User: How does a helical minibinder grip a site where positively charged side chains sit among exposed aromatic rings, much of it on loops? The target is a CoA pyrophosphatase from Hoyosellaceae, or possibly one domain of it.

Target sequence: MTLSVDRALETIARHRPEPVDAPGMQAATALIVTREQDPRALFIRRAQRDGDRWSGHAALPGGKVSPADADRIATARREAHEETGVTGLATIGALDDIKGWFRTGVVTPVVFTIPEPPPLILEPSEVADADWIPLEMLADRAARTRHPYPRLGPWKAWTVPFGETGEPLIIWGLTYRILRRFLDLCR

Starting binder, 90 residues: GKEERRKEYRKLLEINLKLLKKEIKRSIKLTKKVVKAGKKAIKEGSIESKKELKKVIMQLYDSIMIISMNLDNIADNTANIIAAEEADAQ

Here is the predicted structure of the unmutated complex.
Amino acid sequence: MTLSVDRALETIARHRPEPVDAPGMQAATALIVTREQDPRALFIRRAQRDGDRWSGHAALPGGKVSPADADRIATARREAHEETGVTGLATIGALDDIKGWFRTGVVTPVVFTIPEPPPLILEPSEVADADWIPLEMLADRAARTRHPYPRLGPWKAWTVPFGETGEPLIIWGLTYRILRRFLDLCR
Amino acid sequence: GKEERRKEYRKLLEINLKLLKKEIKRSIKLTKKVVKAGKKAIKEGSIESKKELKKVIMQLYDSIMIISMNLDNIADNTANIIAAEEADAQ
Repeated sequence: MTLSVDRALETIARHRPEPVDAPGMQAATALIVTREQDPRALFIRRAQRDGDRWSGHAALPGGKVSPADADRIATARREAHEETGVTGLATIGALDDIKGWFRTGVVTPVVFTIPEPPPLILEPSEVADADWIPLEMLADRAARTRHPYPRLGPWKAWTVPFGETGEPLIIWGLTYRILRRFLDLCR
Repeated sequence: GKEERRKEYRKLLEINLKLLKKEIKRSIKLTKKVVKAGKKAIKEGSIESKKELKKVIMQLYDSIMIISMNLDNIADNTANIIAAEEADAQ
């Protein structure tokens, strides 16, 4: 499969995102894509927290909208910096808002580029690990899995080696939906 | 081949339907707990009884979220079965 990140970025730059007005947490994520020959995207493994059913899950950098944020682009940029130390992001645009399951909230995926992976400084209370995943790896059928979850059963996912330890990252749920949409634009 | 993929989707659908039924039973039990905790909070008015009510309400919300996610899986697996059958009809 041949991916054209430039095509996706051009489409996103022209896109007028459709906002979703739904109850729950209002958040933004940063889909950060490198301008390398073989483009990569930044993913995080969330830190373990008591009472958080999503502890250890794959995510894009991101978080809740703060009253001080001028817009969802500002939210995504601020959260990416707080969580991973990343700077130098060039804003491309945003994808349409994604509604979570049953009143859980709305996520705005904001797309950024950067020439190459910068050094990262992780916030250990939020992020257990971070790594740049080649987009071609996600496009490969070998990364596709169905991961069993208690009470939910098998769910569509990508399972990829991740971070310094190589402990697999399982990308599913909203993060999967965001990346699926982006990869579809690259085709 | 194609028949193996259809058997896989049917197996996934069977799992999803069993999990949906089980979670609906859990949500019914939680609904009863919410009603009981609500009546106690009204009667007693204590902070402790109100905290307990909040706790069981959040458990019910969680169960309803799980139901919603199970329905998405059911819809997806059903769509895959339909797509496979339509391709065979071509």

Model: It has to cover the greasy surfaces while accommodating the charges beside them. The starting design presents two helices to the target's R53, R151 and K156 and to its nonpolar W101, F102, L152 and W155. All structures and binding effects here are computed, not measured, and may be mistaken.

User: What does E23R do, in the binder's first helix?

Model: Predicted affinity falls sharply. E23 forms a salt bridge with the target's R151, and with arginine in its place the binder has no reliable modelled position. The likely cause is that attraction becomes repulsion, especially as the binder's R26 already lies near R151.

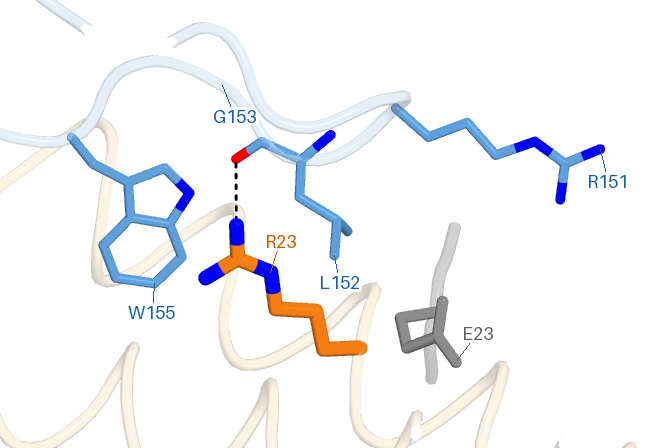
E23R near the target's R151, L152, G153 and W155, with the old side chain gray, the new one orange and target residues blue. Each close-up shows one of several predicted models, with close polar atoms joined by dashes; some don't hold up in repeat predictions, and the text doesn't count them.

User: And S68E, in the second helix?

Model: Predicted affinity rises, making this the best design so far. Serine rests against the target's W101. Glutamate keeps that contact and adds a hydrogen bond to the backbone of the target's F102, probably because its longer side chain reaches a polar group that serine cannot. Elsewhere, the binder's N16 gains a hydrogen bond to the target's L152 backbone, and the binder's Y61 meets the target's R103. E68 is carried forward.

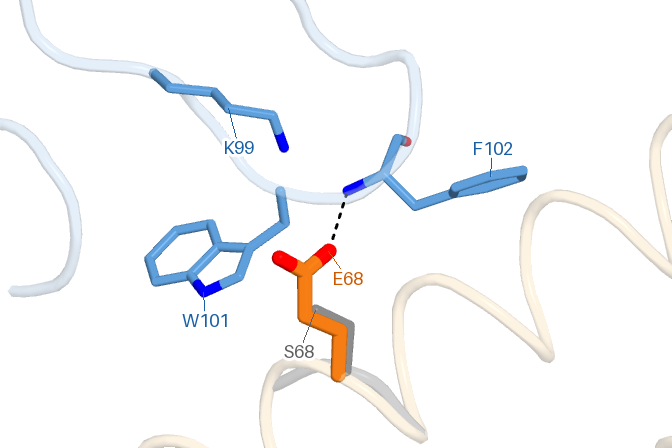
S68E with the target's K99, W101 and F102.

User: How does E68Y compare with that design?

Model: It brings a large fall in predicted affinity. Tyrosine lies against the target's F102 but gives up both the backbone hydrogen bond and the contact with W101. The new contacts at binder N16 and Y61 disappear, as does the one between binder L19 and target R151. A rigid ring seems a poor stand-in for a flexible arm with a carboxylate tip.

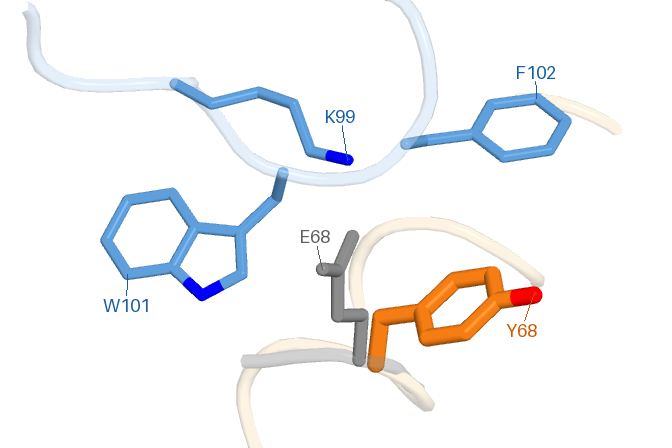
E68Y beside the target's K99, W101 and F102.

User: What about E68V?

Model: Predicted affinity falls steeply here too. Valine still touches the target's W101, but it has no polar group for the F102 backbone. The binder also loses the N16 hydrogen bond, and its L19 and M65 part from the target's R151 and W101, respectively. Touching the tryptophan is apparently not enough.

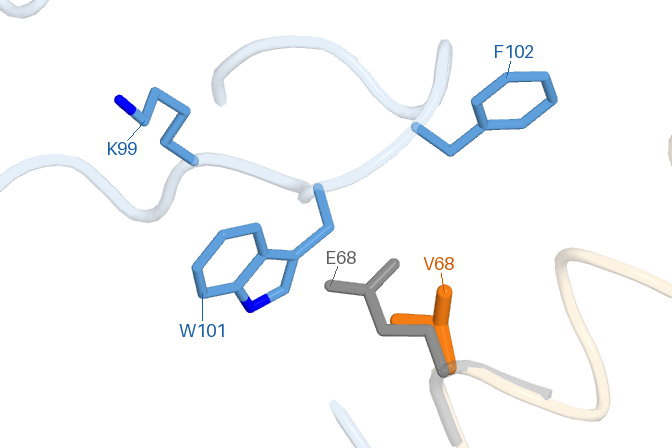
E68V and the target's K99, W101 and F102.

User: And E68L?

Model: The fall in predicted affinity is again large, and no dependable bound arrangement emerges. Leucine is nearer to glutamate in size, yet its side chain cannot hydrogen bond. Together, these variants suggest that glutamate's polar tip matters more here than bulk. E68 stays.

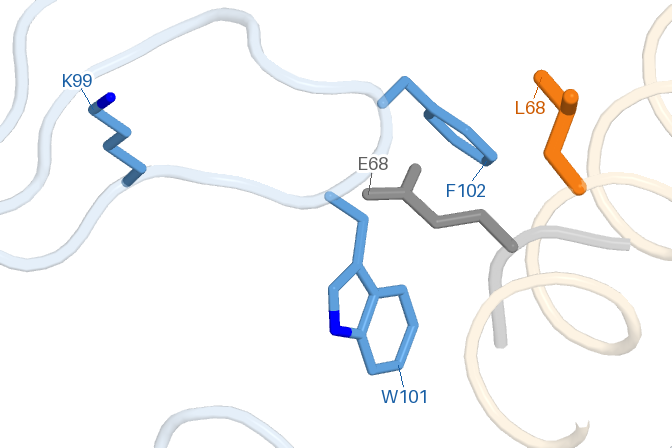
E68L shown with the target's K99, W101 and F102.

User: What does E23R do now that E68 is present?

Model: Predicted affinity falls far below that of the best design so far. The salt bridge to the target's R151 is removed, and the binder's placement again becomes uncertain. The gain at position 68 does not appear to offset a charge reversal on the other helix.

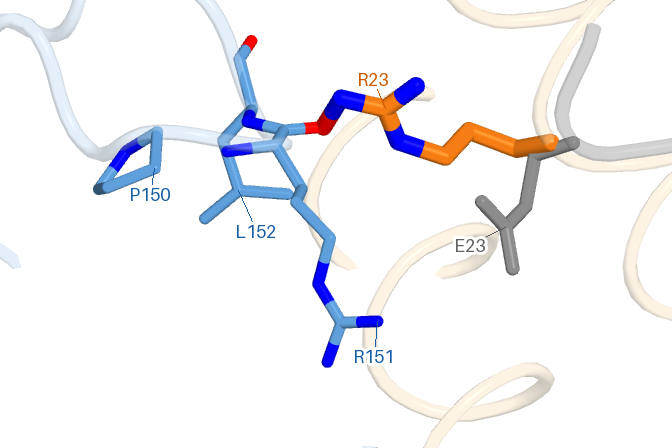
E23R near the target's P150, R151 and L152.

User: How does L19F fare, in the first helix?

Model: Predicted affinity falls. Leucine sits against the target's R151 and L152. Phenylalanine touches both and also G153, but the binder's N16 loses its hydrogen bond to the L152 backbone. The larger ring may nudge the helix against this loop, so an extra contact need not mean a better fit.

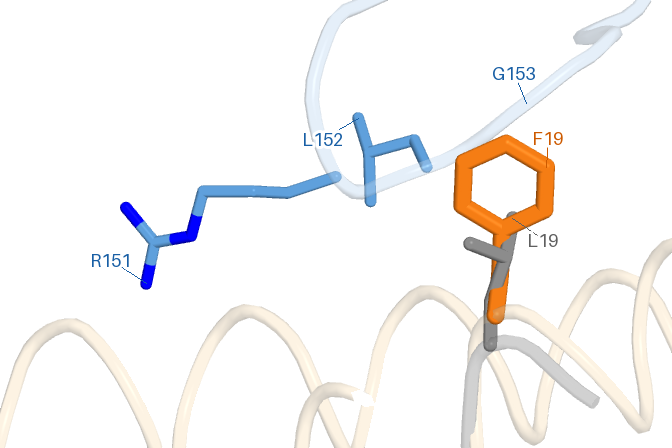
L19F against the target's R151, L152 and G153.

User: What happens with I66Q, in the second helix?

Model: This substitution lowers predicted affinity. Both side chains contact the target's R151 and L152, but with glutamine the binder loses the N16 hydrogen bond and the contact between its L19 and R151. Isoleucine probably suits the leucine and the arginine's hydrocarbon stem better than an amide, which is costly to shield from water without a hydrogen-bonding partner.

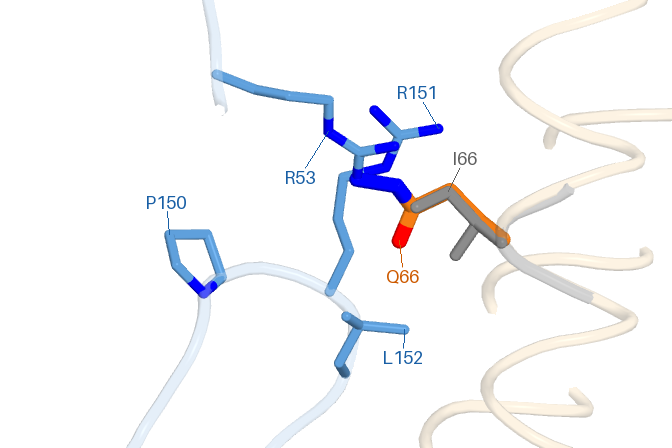
I66Q with the target's R53, P150, R151 and L152.

User: What about L12I, in the first helix?

Model: Predicted affinity is essentially unchanged. Isoleucine covers the target's R146 and P154 as leucine does, and the binder's D76 picks up some packing against the target's K156. This spot seems to accept either branching pattern. The best design so far keeps L12.

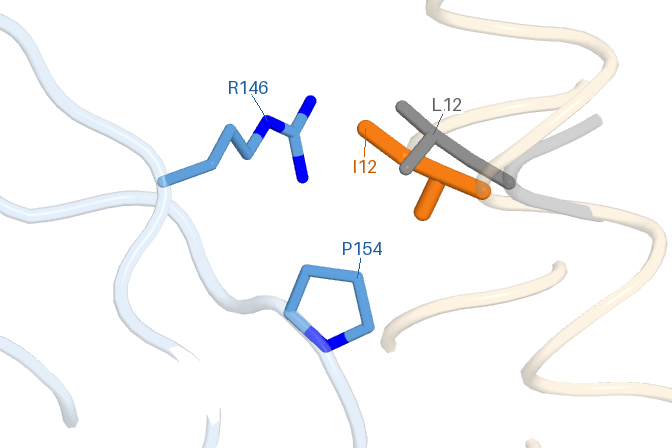
L12I beside the target's R146 and P154.

User: And Y61F, in the second helix?

Model: Predicted affinity holds steady. Either ring lies against the target's F102 and R103, which suggests that the tyrosine hydroxyl contributes little. Y61 is retained.

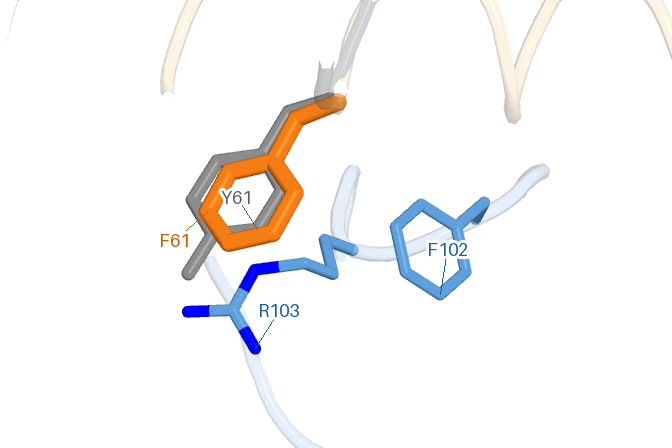
Y61F next to the target's F102 and R103.

User: What does M69I do, further along that helix?

Model: It causes a steep fall in predicted affinity. Methionine reaches among the target's W101, L152, W155 and W172. Isoleucine keeps the first three but misses W172. The binder's M65 also loses the target's W101 and T104, and the N16 hydrogen bond goes. Both residues are nonpolar, so shape is the likely issue: a long, flexible chain can thread between rings where a shorter, branched one cannot.

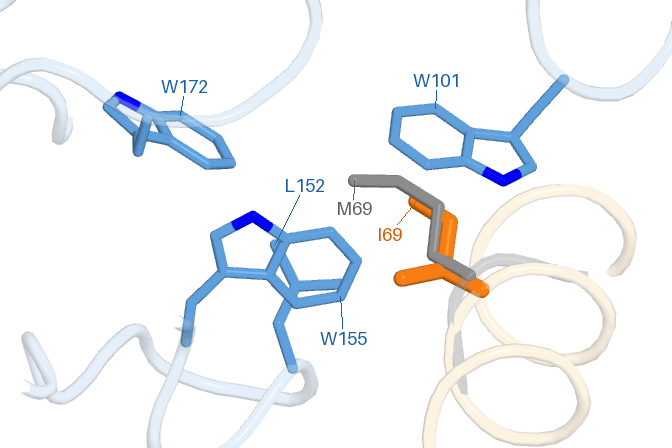
M69I among the target's W101, L152, W155 and W172.

User: And M69K?

Model: Predicted affinity falls sharply, and the complex can no longer be modelled with confidence. Lysine is long and flexible, but it would bring a charge into methionine's place among the target's tryptophans and L152. Aromatic rings can stabilize a cation, though here that presumably fails to repay the loss of water. The pocket seems to need both reach and nonpolar character.

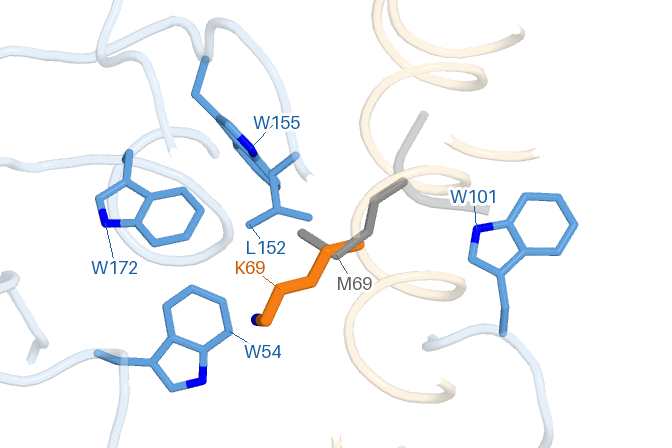
M69K with the target's W54, W101, L152, W155 and W172.

User: What is the effect of N70P, next door?

Model: A large fall in predicted affinity, with no trustworthy binding position. N70 hydrogen bonds to the backbone of the target's R151. Proline cannot replace that bond, and it also tends to kink a helix, here right beside the binder's M69. Either effect could be responsible, and this variant does not separate them.

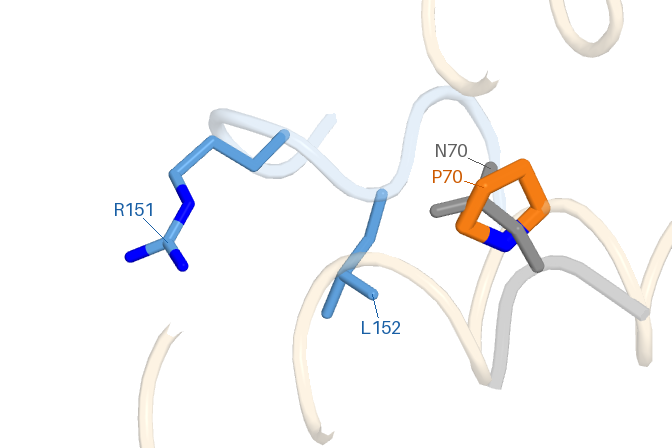
N70P near the target's R151 and L152, with the variant laid onto the earlier design's pose.

User: How about N80D, later in the second helix?

Model: Predicted affinity rises, and this becomes the best design so far. Asparagine only grazes the target's R146 and K156, whereas aspartate forms a salt bridge with K156, which the binder's D76 also engages. Since the side chain hardly changes size, charge is the likely reason.

Other contacts shift as well. Binder M65 gains the target's W54 and F102 while leaving W101, binder I66 gains target R53, and binder L19 leaves target L152. The N16 hydrogen bond is lost too, so its loss alone is a doubtful explanation for the earlier falls. D80 is carried forward with E68.

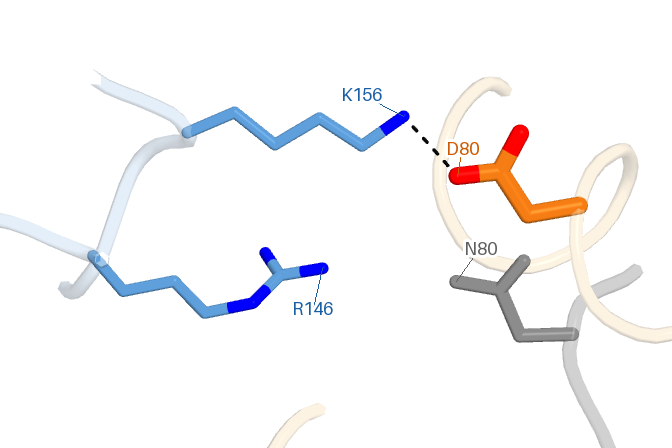
N80D with the target's R146 and K156.

User: What does M65D do to that design?

Model: Predicted affinity barely moves. Methionine nestles against the target's R53, W54 and F102. Aspartate loses W54 but still touches F102, hydrogen bonds to its backbone and forms a salt bridge with R53, while the binder's I66 loses contact with R53. The polar gains appear to balance the lost packing, and M65 stays.

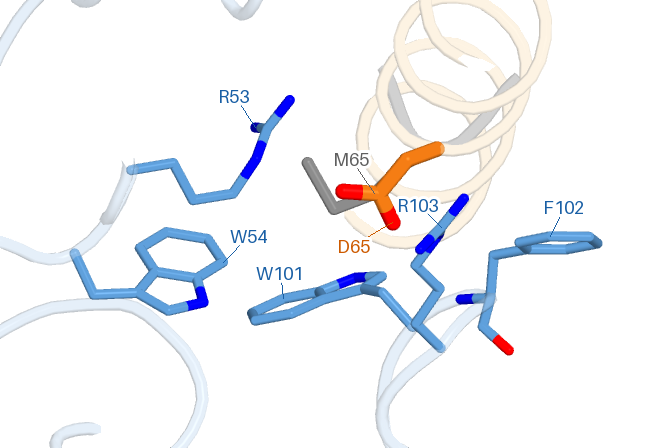
M65D among the target's R53, W54, W101, F102 and R103.

User: And Y61L?

Model: There is no clear change in predicted affinity. Tyrosine contacts the target's F102 in this design, and leucine contacts both F102 and R103. Along with Y61F, this suggests that nonpolar cover suffices here without an aromatic ring. Y61 is kept.

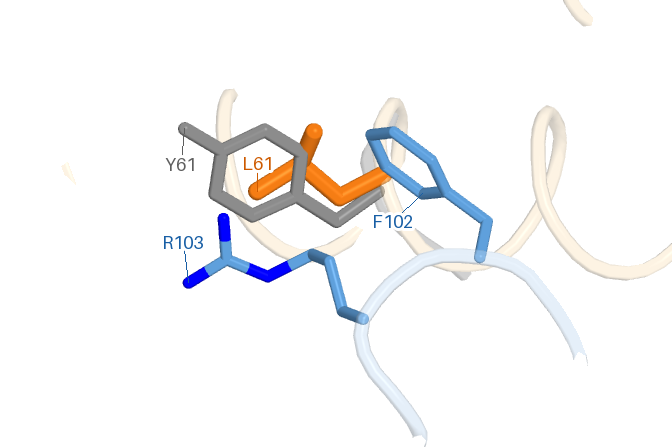
Y61L beside the target's F102 and R103.

User: Which design comes out best overall?

Model: The one carrying S68E and N80D, whose predicted affinity is far above that of the start. Its interface is modelled with confidence, and in it the binder's E68 also forms a salt bridge with the target's K99.

Final sequence: GKEERRKEYRKLLEINLKLLKKEIKRSIKLTKKVVKAGKKAIKEGSIESKKELKKVIMQLYDSIMIIEMNLDNIADNTADIIAAEEADAQ

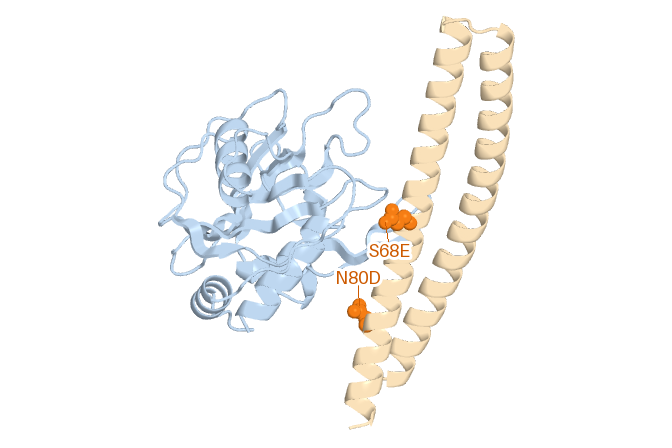
The whole final complex, with the target pale blue, the binder pale orange and the side chains that differ from the start as orange spheres.

User: So what does this target want from a binder?

Model: The predictions favor a nonpolar center surrounded by acidic side chains. At the center, binder position 69 suits a long, uncharged methionine among the target's tryptophans, while I66 and L19 fit against the loop carrying the target's R151 and L152. Around it, binder E23 pairs with target R151, E68 reaches the target's F102 backbone and K99, and D80 meets target K156.

Binder D62, D72 and D76 make further modelled salt bridges, to the target's R53, R177 and K156 respectively, although no variant tests them. Binder N70 and N73 hydrogen bond to the target's backbone. There is latitude at binder positions 12 (leucine or isoleucine), 61 (tyrosine, phenylalanine or leucine) and 65 (methionine or aspartate).

The predictions disfavor arginine at binder position 23, tyrosine or a purely nonpolar side chain at 68, a shorter branched residue or lysine at 69, an aromatic ring at 19, a polar amide at 66 and proline at 70.